# Side-chain changes in a minibinder against glucose 1-dehydrogenase

The target, a bacterial glucose 1-dehydrogenase: MVGALEGQAALITGGASGIGAACAIRFAEEGADVLLADLLPDRAADTVAAVEALGRRAVVVQCDTSTEAANDLAAQACVDELGRLDVVVAAAGISSAEYVSGETTDIGDDRTASFITNQNVEHWEKVLAVNLTGVMMTDRSCARKMIELGNGGSIINIASIMAKFPQPGAGNYCVSKAGVWMLTKVLAQELVQDGIRVNAIGPGFIETPMTAAISGNEELNQWVLSLTPMRRFGQPEEIAKVALFLASDEASYVTGEIIHPDGGWFTE

The starting minibinder, 84 residues long: SLEEDLEELEEINSAFGTLAQIMGDQGSPAAKAYIKAVRQFRKENGDQNSPTKLVDWLRENDPALFFFIVFVLYEVSQGLKPLR

Co-folded model of the target and the binder:
């Protein structure tokens, strides 16, 4: 049986863990070789082993997606090492939270400290640099390479329900993800003549080792259960299956779209 | 200190300490607000220590904080970490 991505190559940012790692494994199950671009490449060892056990190639590069040079190098490495670039998953990102030296600072009693009117502008810029501009740079570098190769492709941006659902105190994150959604739509139209489809995924609550402690605790689970009609966390593999669909020829008429595998959290 | 606050919450109910620790690890401004809310909830409710009742109380009495805590948990579920 020939896999849906047989003979293709996928570049995955944020590929050392989480959704990115699950995508790498799922794509390898379907015949793809993968390049994992991650700020912390040493954490990719398990993902590399899983891809190689499936008989496919995995290449790991260090990539700070907030820089043009790193994205250009990652795209070039995919061609140099794997011979082609057909699929991109832009899954790198950082939290909206302000961070000082690895310690929680004393922010007092004012919960409005993270409101846009009070938020540190340098922190705003850091979040947008990774979560919005970095996604644009990944998409840009990879799309230019796909155009050079002339084989078309599929670009998949990991957005969020927060691309459409506002959250006071998380304006930097929400704006960045709304930007990723608009970027997806613009690129989809711009790249049509090059045979490149561009889509987004907005995941709901996804299980991680940290969230497993939450899902195993009835009291903490109330925070999730209040918003997720399916009353459970999604698995990273459930997101990877959506990414596979968007990467494959089965989605040949799908571009400029966002899919919300979120257990029913966001409907509209 | 935050460490002393976390120890206090853990002694009251480990779920309170766990959530405060998660928010603190994310560098969230909600960690202090949550700790204050736990203290207020207990003051108003006879030193109640039920996390389920706290969640219900927060949703009723401070929905902005309730939803911001949901957002922090969402970021954790996405594997997102603060940039140093």
């Amino acid at each position: 049986m020939v896999g849906a991505l047989e003979g293709q190559a996928a570049l995955i940012t944020g590929g050392a863990s989480g959704i990115g790692a699950a995508c790498a494994i799922r794509f390898a199950e379907e015949g793809a070789d993968v390049l994992l671009a991650d700020l912390l490449p040493d954490r990719a060892a398990d993902t590399v082993a899983a891809v190689e056990a499936l008989g496919r190639r995995a290449v790991v590069v260090q990539c700070d997606t907030s820089t043009e040079a790193a994205n250009d190098l990652a795209a070039q490495a995919c061609v140099d090492e794997l011979g082609r670039l057909d699929v991109v998953v832009a899954a790198a990102g950082i939290s909206s939270a302000e961070y000082v030296s690895g310690e929680t600072t004393d922010i007092g009693d004012d919960r409005t400290a993270s409101f846009i009117t009070n938020q540190n502008v340098e922190h705003w810029e850091k979040v947008l640099a990774v979560n919005l501009t970095g996604v644009m740079m990944t998409d840009r570098s990879c799309a230019r390479k796909m155009i050079e190769l002339g084989n078309g492709g599929s670009i998949i941006n990991i957005a969020s329900i927060m691309a459409k659902f506002p959250q006071p105190g998380a304006g930097n994150y929400c704006v960045s993800k709304a930007g990723v959604w608009m970027l997806t739509k613009v690129l989809a139209q711009e790249l049509v003549q090059d045979g490149i489809r561009v889509n987004a995924i907005g995941p709901g609550f996804i299980e991680t080792p940290m969230t497993a402690a939450i899902s195993g605790n009835e009291e903490l689970n109330q925070w999730v259960l209040s918003l997720t009609p399916m009353r459970r966390f999604g698995q990273p593999e459930e997101i990877a299956k959506v990414a596979l669909f968007l990467a494959s020829d089965e989605a040949s008429y799908v571009t400029g779209e966002i899919i919300h595998p979120d257990g029913g959290w966001f409907t509209e | 200190s935050l460490e002393e606050d976390l120890e206090e919450l853990e002694e009251i109910n480990s779920a309170f300490g766990t959530l405060a620790q998660i928010m603190g690890d994310q560098g969230s401004p909600a960690a202090k607000a949550y700790i204050k809310a736990v203290r207020q909830f207990r003051k108003e409710n006879g030193d109640q220590n039920s996390p389920t009742k706290l969640v219900d109380w927060l949703r009723e009495n401070d929905p902005a904080l309730f939803f911001f805590i949901v957002f922090v948990l969402y970021e954790v579920s996405q594997g997102l970490k603060p940039l140093r």

In the starting model, binder helix 5 lay in a groove lined by target I161, Y173, F205 and W265. Helices 2 and 4 met a hydrophobic patch around target L220 and W223, while helix 3 reached the loop carrying target I107 and D109.

All structures and binding effects here were computed, and none was measured in an experiment. Each round applied its changes to the running best binder.

## Round 1: F66→T

F66, in helix 5, rested against target W223. Computed binding held about level, and the start remained the running best. Threonine still touched W223, suggesting that this contact did not require a ring.

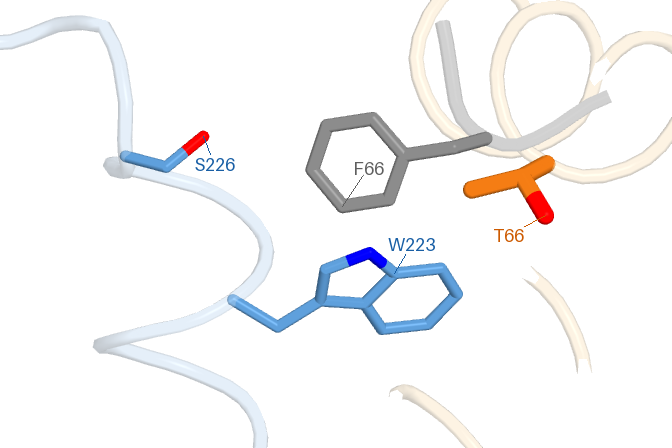
F66→T beside target W223 and S226, with the old side chain gray, the new one orange and target residues blue. These views use one predicted model apiece and draw its polar contacts as dashes; some don't hold up in repeat predictions, and the text doesn't count them.

## Round 2: G24→P + F71→Y + E75→Q

G24 had no consistent partner. F71 nestled among target M162, Q167, A170 and Y173, and E75 hydrogen-bonded to target S96. The variant came out behind in the prediction and was dropped. It could not be placed reliably, so its contacts were unknown. Proline may have distorted helix 2, or either helix 5 change may have spoiled the fit.

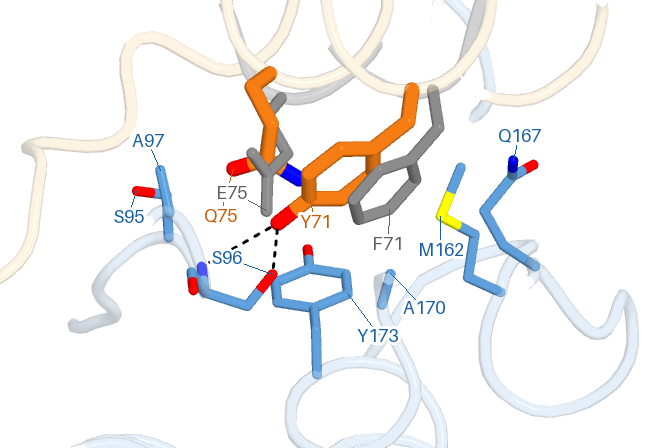
F71→Y + E75→Q near target S95, S96, M162 and Y173.

## Round 3: S28→A + F67→W + F68→Q

Loop residue S28 grazed target A97, while F67 and F68 in helix 5 touched target L227 and G169, respectively. The set was predicted to stabilize the complex and became the running best. The W67 backbone hydrogen-bonded to target Q167, Q68 bonded to the backbone of target R111, and A28 brushed target I107. Binder N13 and S14 also gained hydrogen bonds. These polar links may have helped, though no single change could be credited.

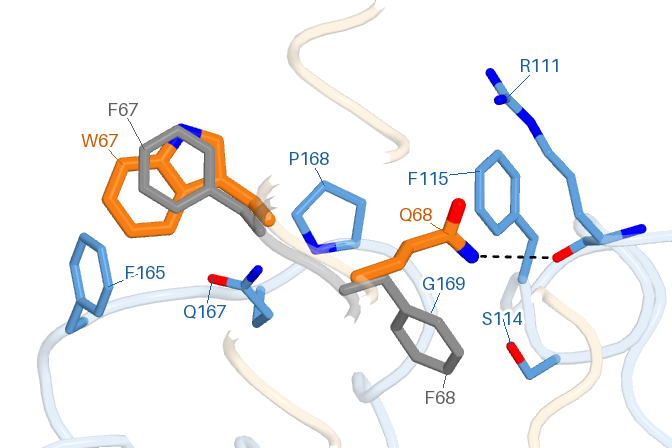
F67→W + F68→Q near target R111, F115, Q167 and P168.

## Round 4: P51→F

P51, in helix 4, touched only target E219. Computed binding went up sharply, and the change was kept. Phenylalanine reached target L220 and W223 as well, probably covering hydrophobic surface that the compact proline had left open.

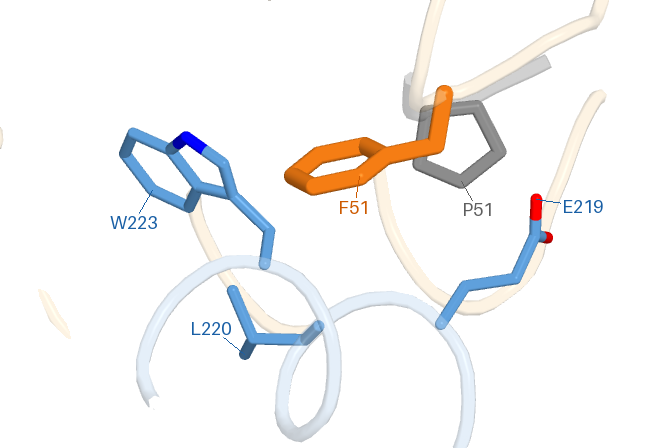
P51→F with target E219, L220 and W223.

## Round 5: Q78→E

Q78, in helix 5, hydrogen-bonded to the backbone of target G204. The variant was inferior by the score and was set aside. Glutamate lost that bond and only skimmed its surroundings. Unlike an amide, a carboxylate cannot donate a hydrogen bond to a backbone carbonyl, which may explain the cost.

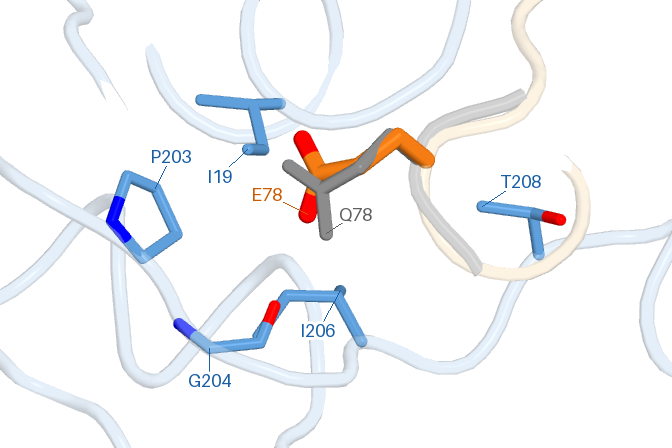
Q78→E near target P203, G204 and I206.

## Round 6: N13→R + L65→V + R84→M

Loop residue N13 hydrogen-bonded to target E219, L65 in helix 5 leaned on target R111, and terminal R84 had no lasting contact. Computed binding went down steeply, so none was kept. R13 formed a salt bridge with E219, V65 still met R111, and M84 touched target Y99. Binder P29 and A31 lost contacts, but the cause of so large a drop was unclear.

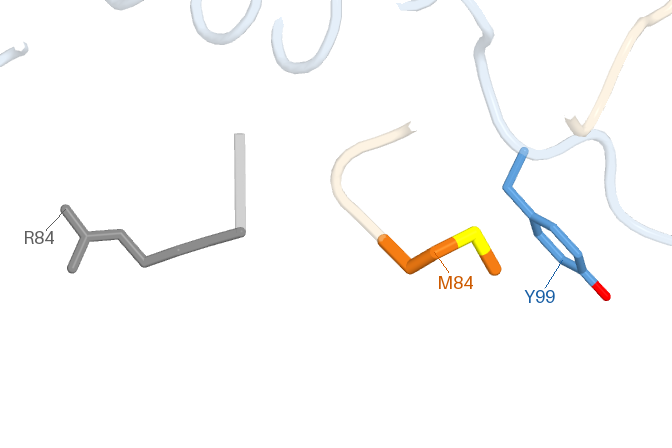
R84→M beside target Y99, with the old binder laid onto the new pose.

## Round 7: V55→M

V55, in helix 4, lay against target W223. The variant came out ahead in the prediction and became the running best. Methionine kept the same partner, while binder A15 gained contacts with target E219 and L220. The longer, flexible side chain may have fitted the tryptophan ring more closely.

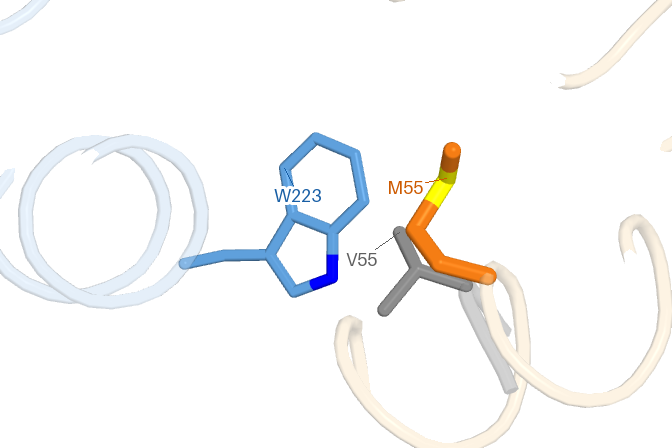
V55→M beside target W223.

## Round 8: N13→K + Y74→M + Q78→K

N13 bonded to target E219 and Q78 to target G204. Y74 sat in the groove, hydrogen-bonding to target S160 and the P203 backbone. The set was predicted to destabilize the complex greatly and was discarded. K13 lost its partner, M74 made only packing contacts, and K78 took over the bonds to S160 and P203. Losing the tyrosine or burying a charge could each have been costly.

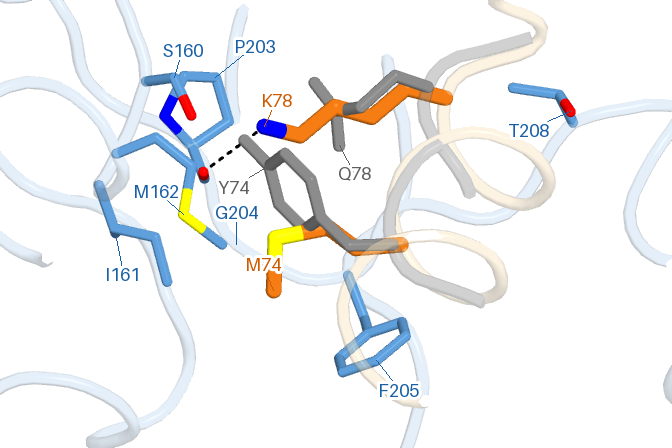
Y74→M + Q78→K among target S160, P203, G204 and F205.

## Round 9: F51→L + S77→M + R84→Y

F51 covered target E219, L220 and W223, S77 in helix 5 adjoined target F205 and I206, and R84 grazed target Y99 and V100. Computed binding went down, and the running best stood. Leucine retained its partners, Y84 found none, and M77 extended to target T211 and F233. Crowding at 77 or thinner packing at 51 may have contributed.

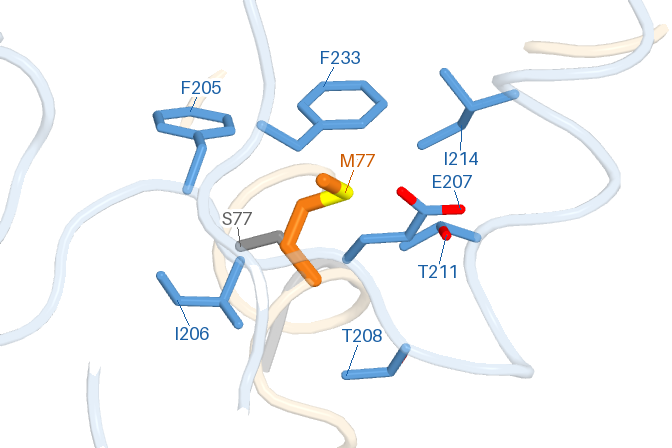
S77→M near target F205, I206, T211 and F233.

## Round 10: G24→K + A64→L + Q68→E

G24 brushed target I107, A64 in helix 5 touched target P168, and Q68 bonded to the backbone of target R111. The prediction was essentially a tie, and the set was not adopted. K24 grazed target Y99, L64 added target F115, and E68 formed a salt bridge with R111. Gains may have offset losses, such as the backbone bond.

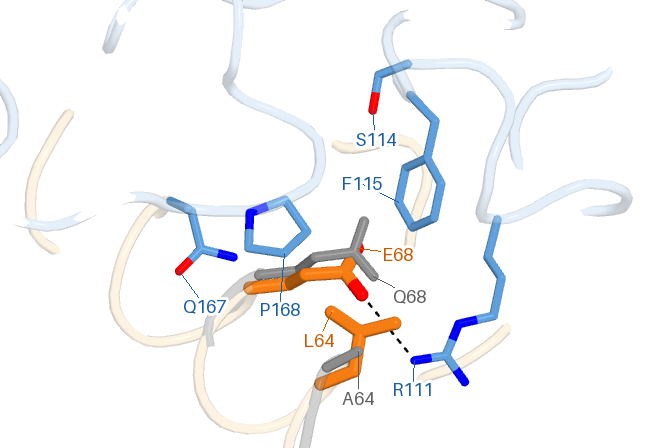
A64→L + Q68→E near target R111, F115 and P168.

## Round 11: K81→P

K81, in the binder's tail, rested on target M210. Computed binding hardly moved, so lysine stayed. P81 made a backbone-to-backbone hydrogen bond with target S95, as K81 had in the starting design, suggesting that the side chain mattered little.

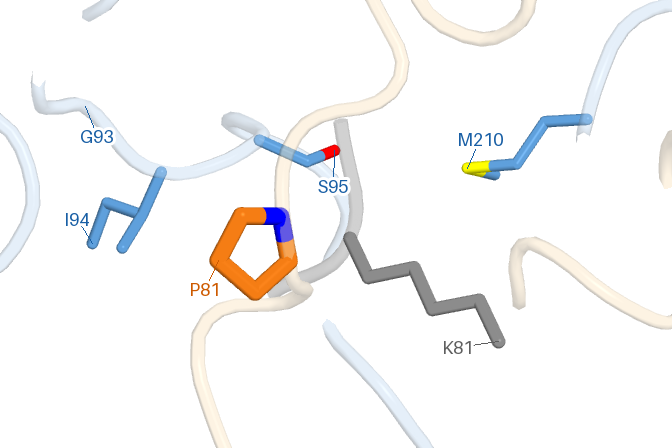
K81→P near target I94, S95 and M210.

## Round 12: K32→G + D62→E + F66→Y

K32 in helix 3 and loop residue D62 formed salt bridges with target D109 and R111, respectively, and F66 touched target W223. The variant was comparable by the score and was not kept. E62 and Y66 preserved their contacts, and G32 bonded to target G108 through the backbone. Binder K36 now paired with D109, perhaps compensating for the missing lysine.

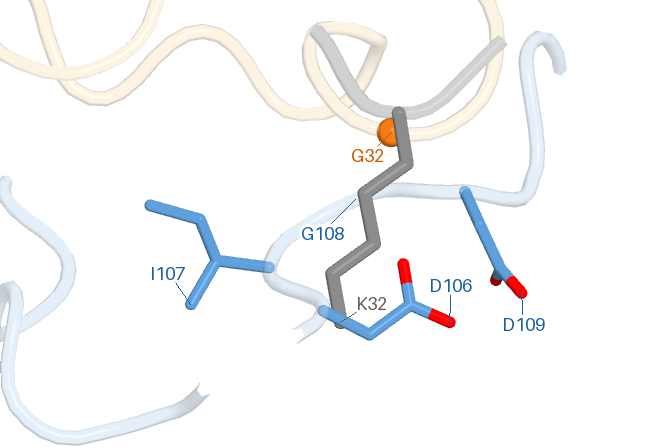
K32→G beside target I107, G108 and D109.

## Round 13: S77→Q

S77 sat against target F205 and I206. The variant fell far behind in the prediction and was dropped. Glutamine reached target T211, I214 and F233, while binder Y74 and V76 lost contacts. As may have happened with methionine, the longer side chain probably displaced its neighbors.

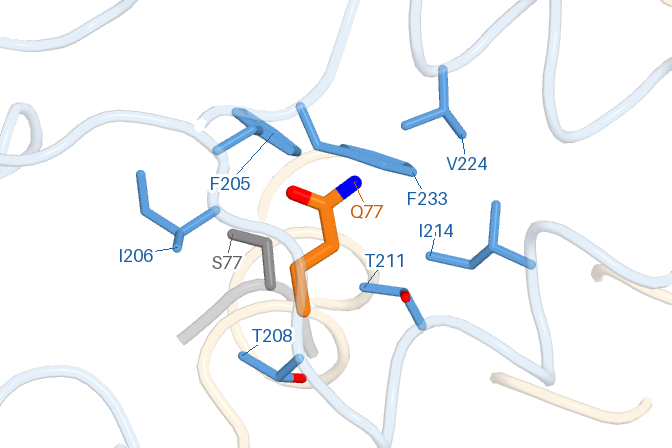
S77→Q among target F205, T211, I214 and F233.

## Round 14: L2→M

L2, in helix 1, touched target T104. Predicted stability was about the same, and leucine stayed. Methionine made no persistent contact, so this edge of the interface seemed to contribute little.

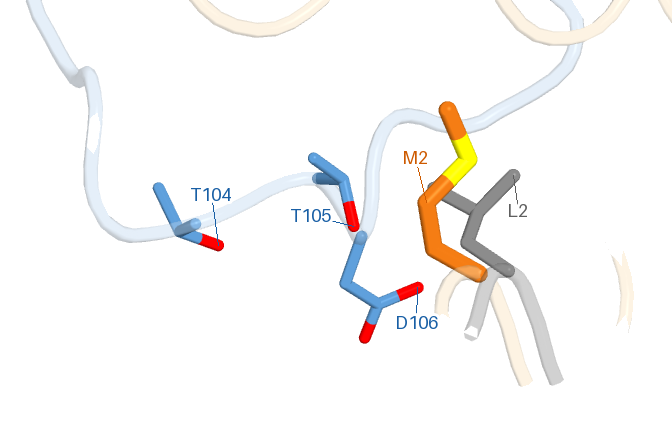
L2→M near target T104, T105 and D106.

## Round 15: R84→M

R84 lightly touched target Y99 and V100. Computed binding was essentially unchanged, and arginine was retained. M84 merely grazed V100. This pointed to N13→R or L65→V as the likelier trouble in round 6, although the running best had changed since then.

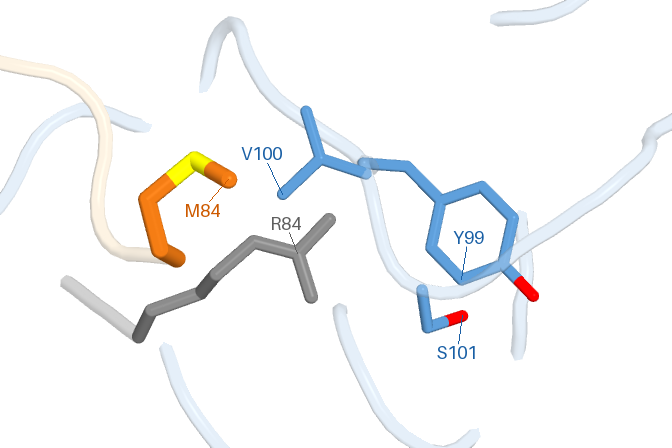
R84→M near target Y99, V100 and S101.

## Round 16: N13→Y + I22→M + L80→F

N13 bonded to target E219, I22 in helix 2 met target A213 and I214, and L80 in the tail lay on target I94, S95 and Y173. The set was predicted to destabilize the complex and was rejected. All these partners remained, and F80 added target G93, but binder A15 and T18 lost packing. The new side chains may have shifted helix 2.

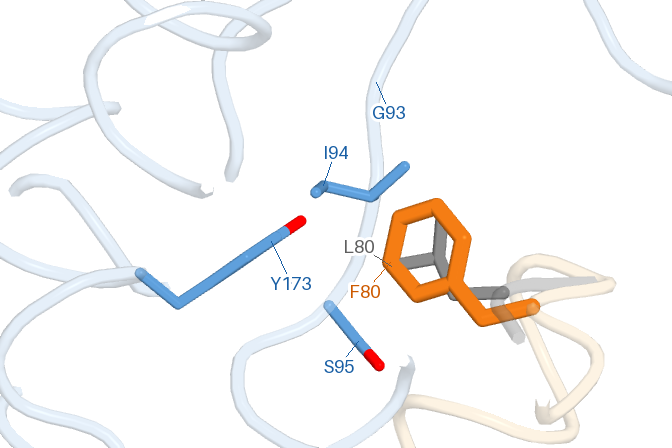
L80→F among target G93, I94, S95 and Y173.

## The overall best design

The round 7 variant ranked highest: SLEEDLEELEEINSAFGTLAQIMGDQGAPAAKAYIKAVRQFRKENGDQNSFTKLMDWLRENDPALFWQIVFVLYEVSQGLKPLR

It carried S28→A + P51→F + V55→M + F67→W + F68→Q and was far superior to the start by the score, with a confidently predicted interface.

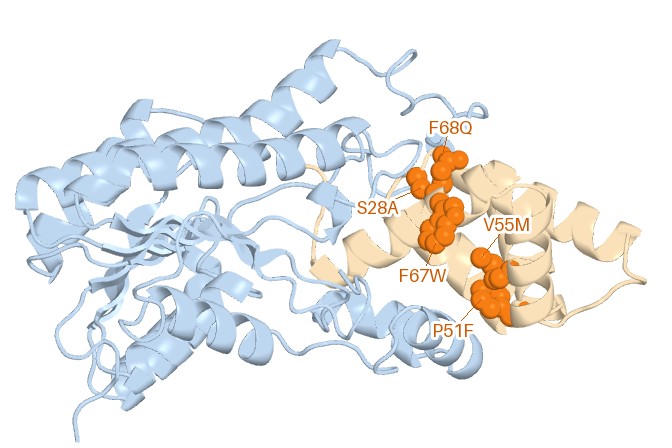
The final complex, with the target pale blue, the binder pale orange and side chains differing from the start as orange spheres.

## What this target wants from a binder

The predictions favored large hydrophobic side chains against target W223, with F51 and M55 each supported by a single change. Binder W67 and Q68, beside target P168, were favored only as part of a set.

In the groove, the preferred design had a small serine at 77 and a neutral hydrogen-bond donor at 78. It also kept aromatic F71, the ring and hydroxyl of Y74, hydrogen-bonding E75 and, farther away, N13, although these were varied only in combinations.

The predictions argued against bulk at 77 and charge at 78, and were largely indifferent to the substitutions tried alone at 2, 66, 81 and 84. Extra contacts or a new salt bridge did not by themselves ensure better computed binding.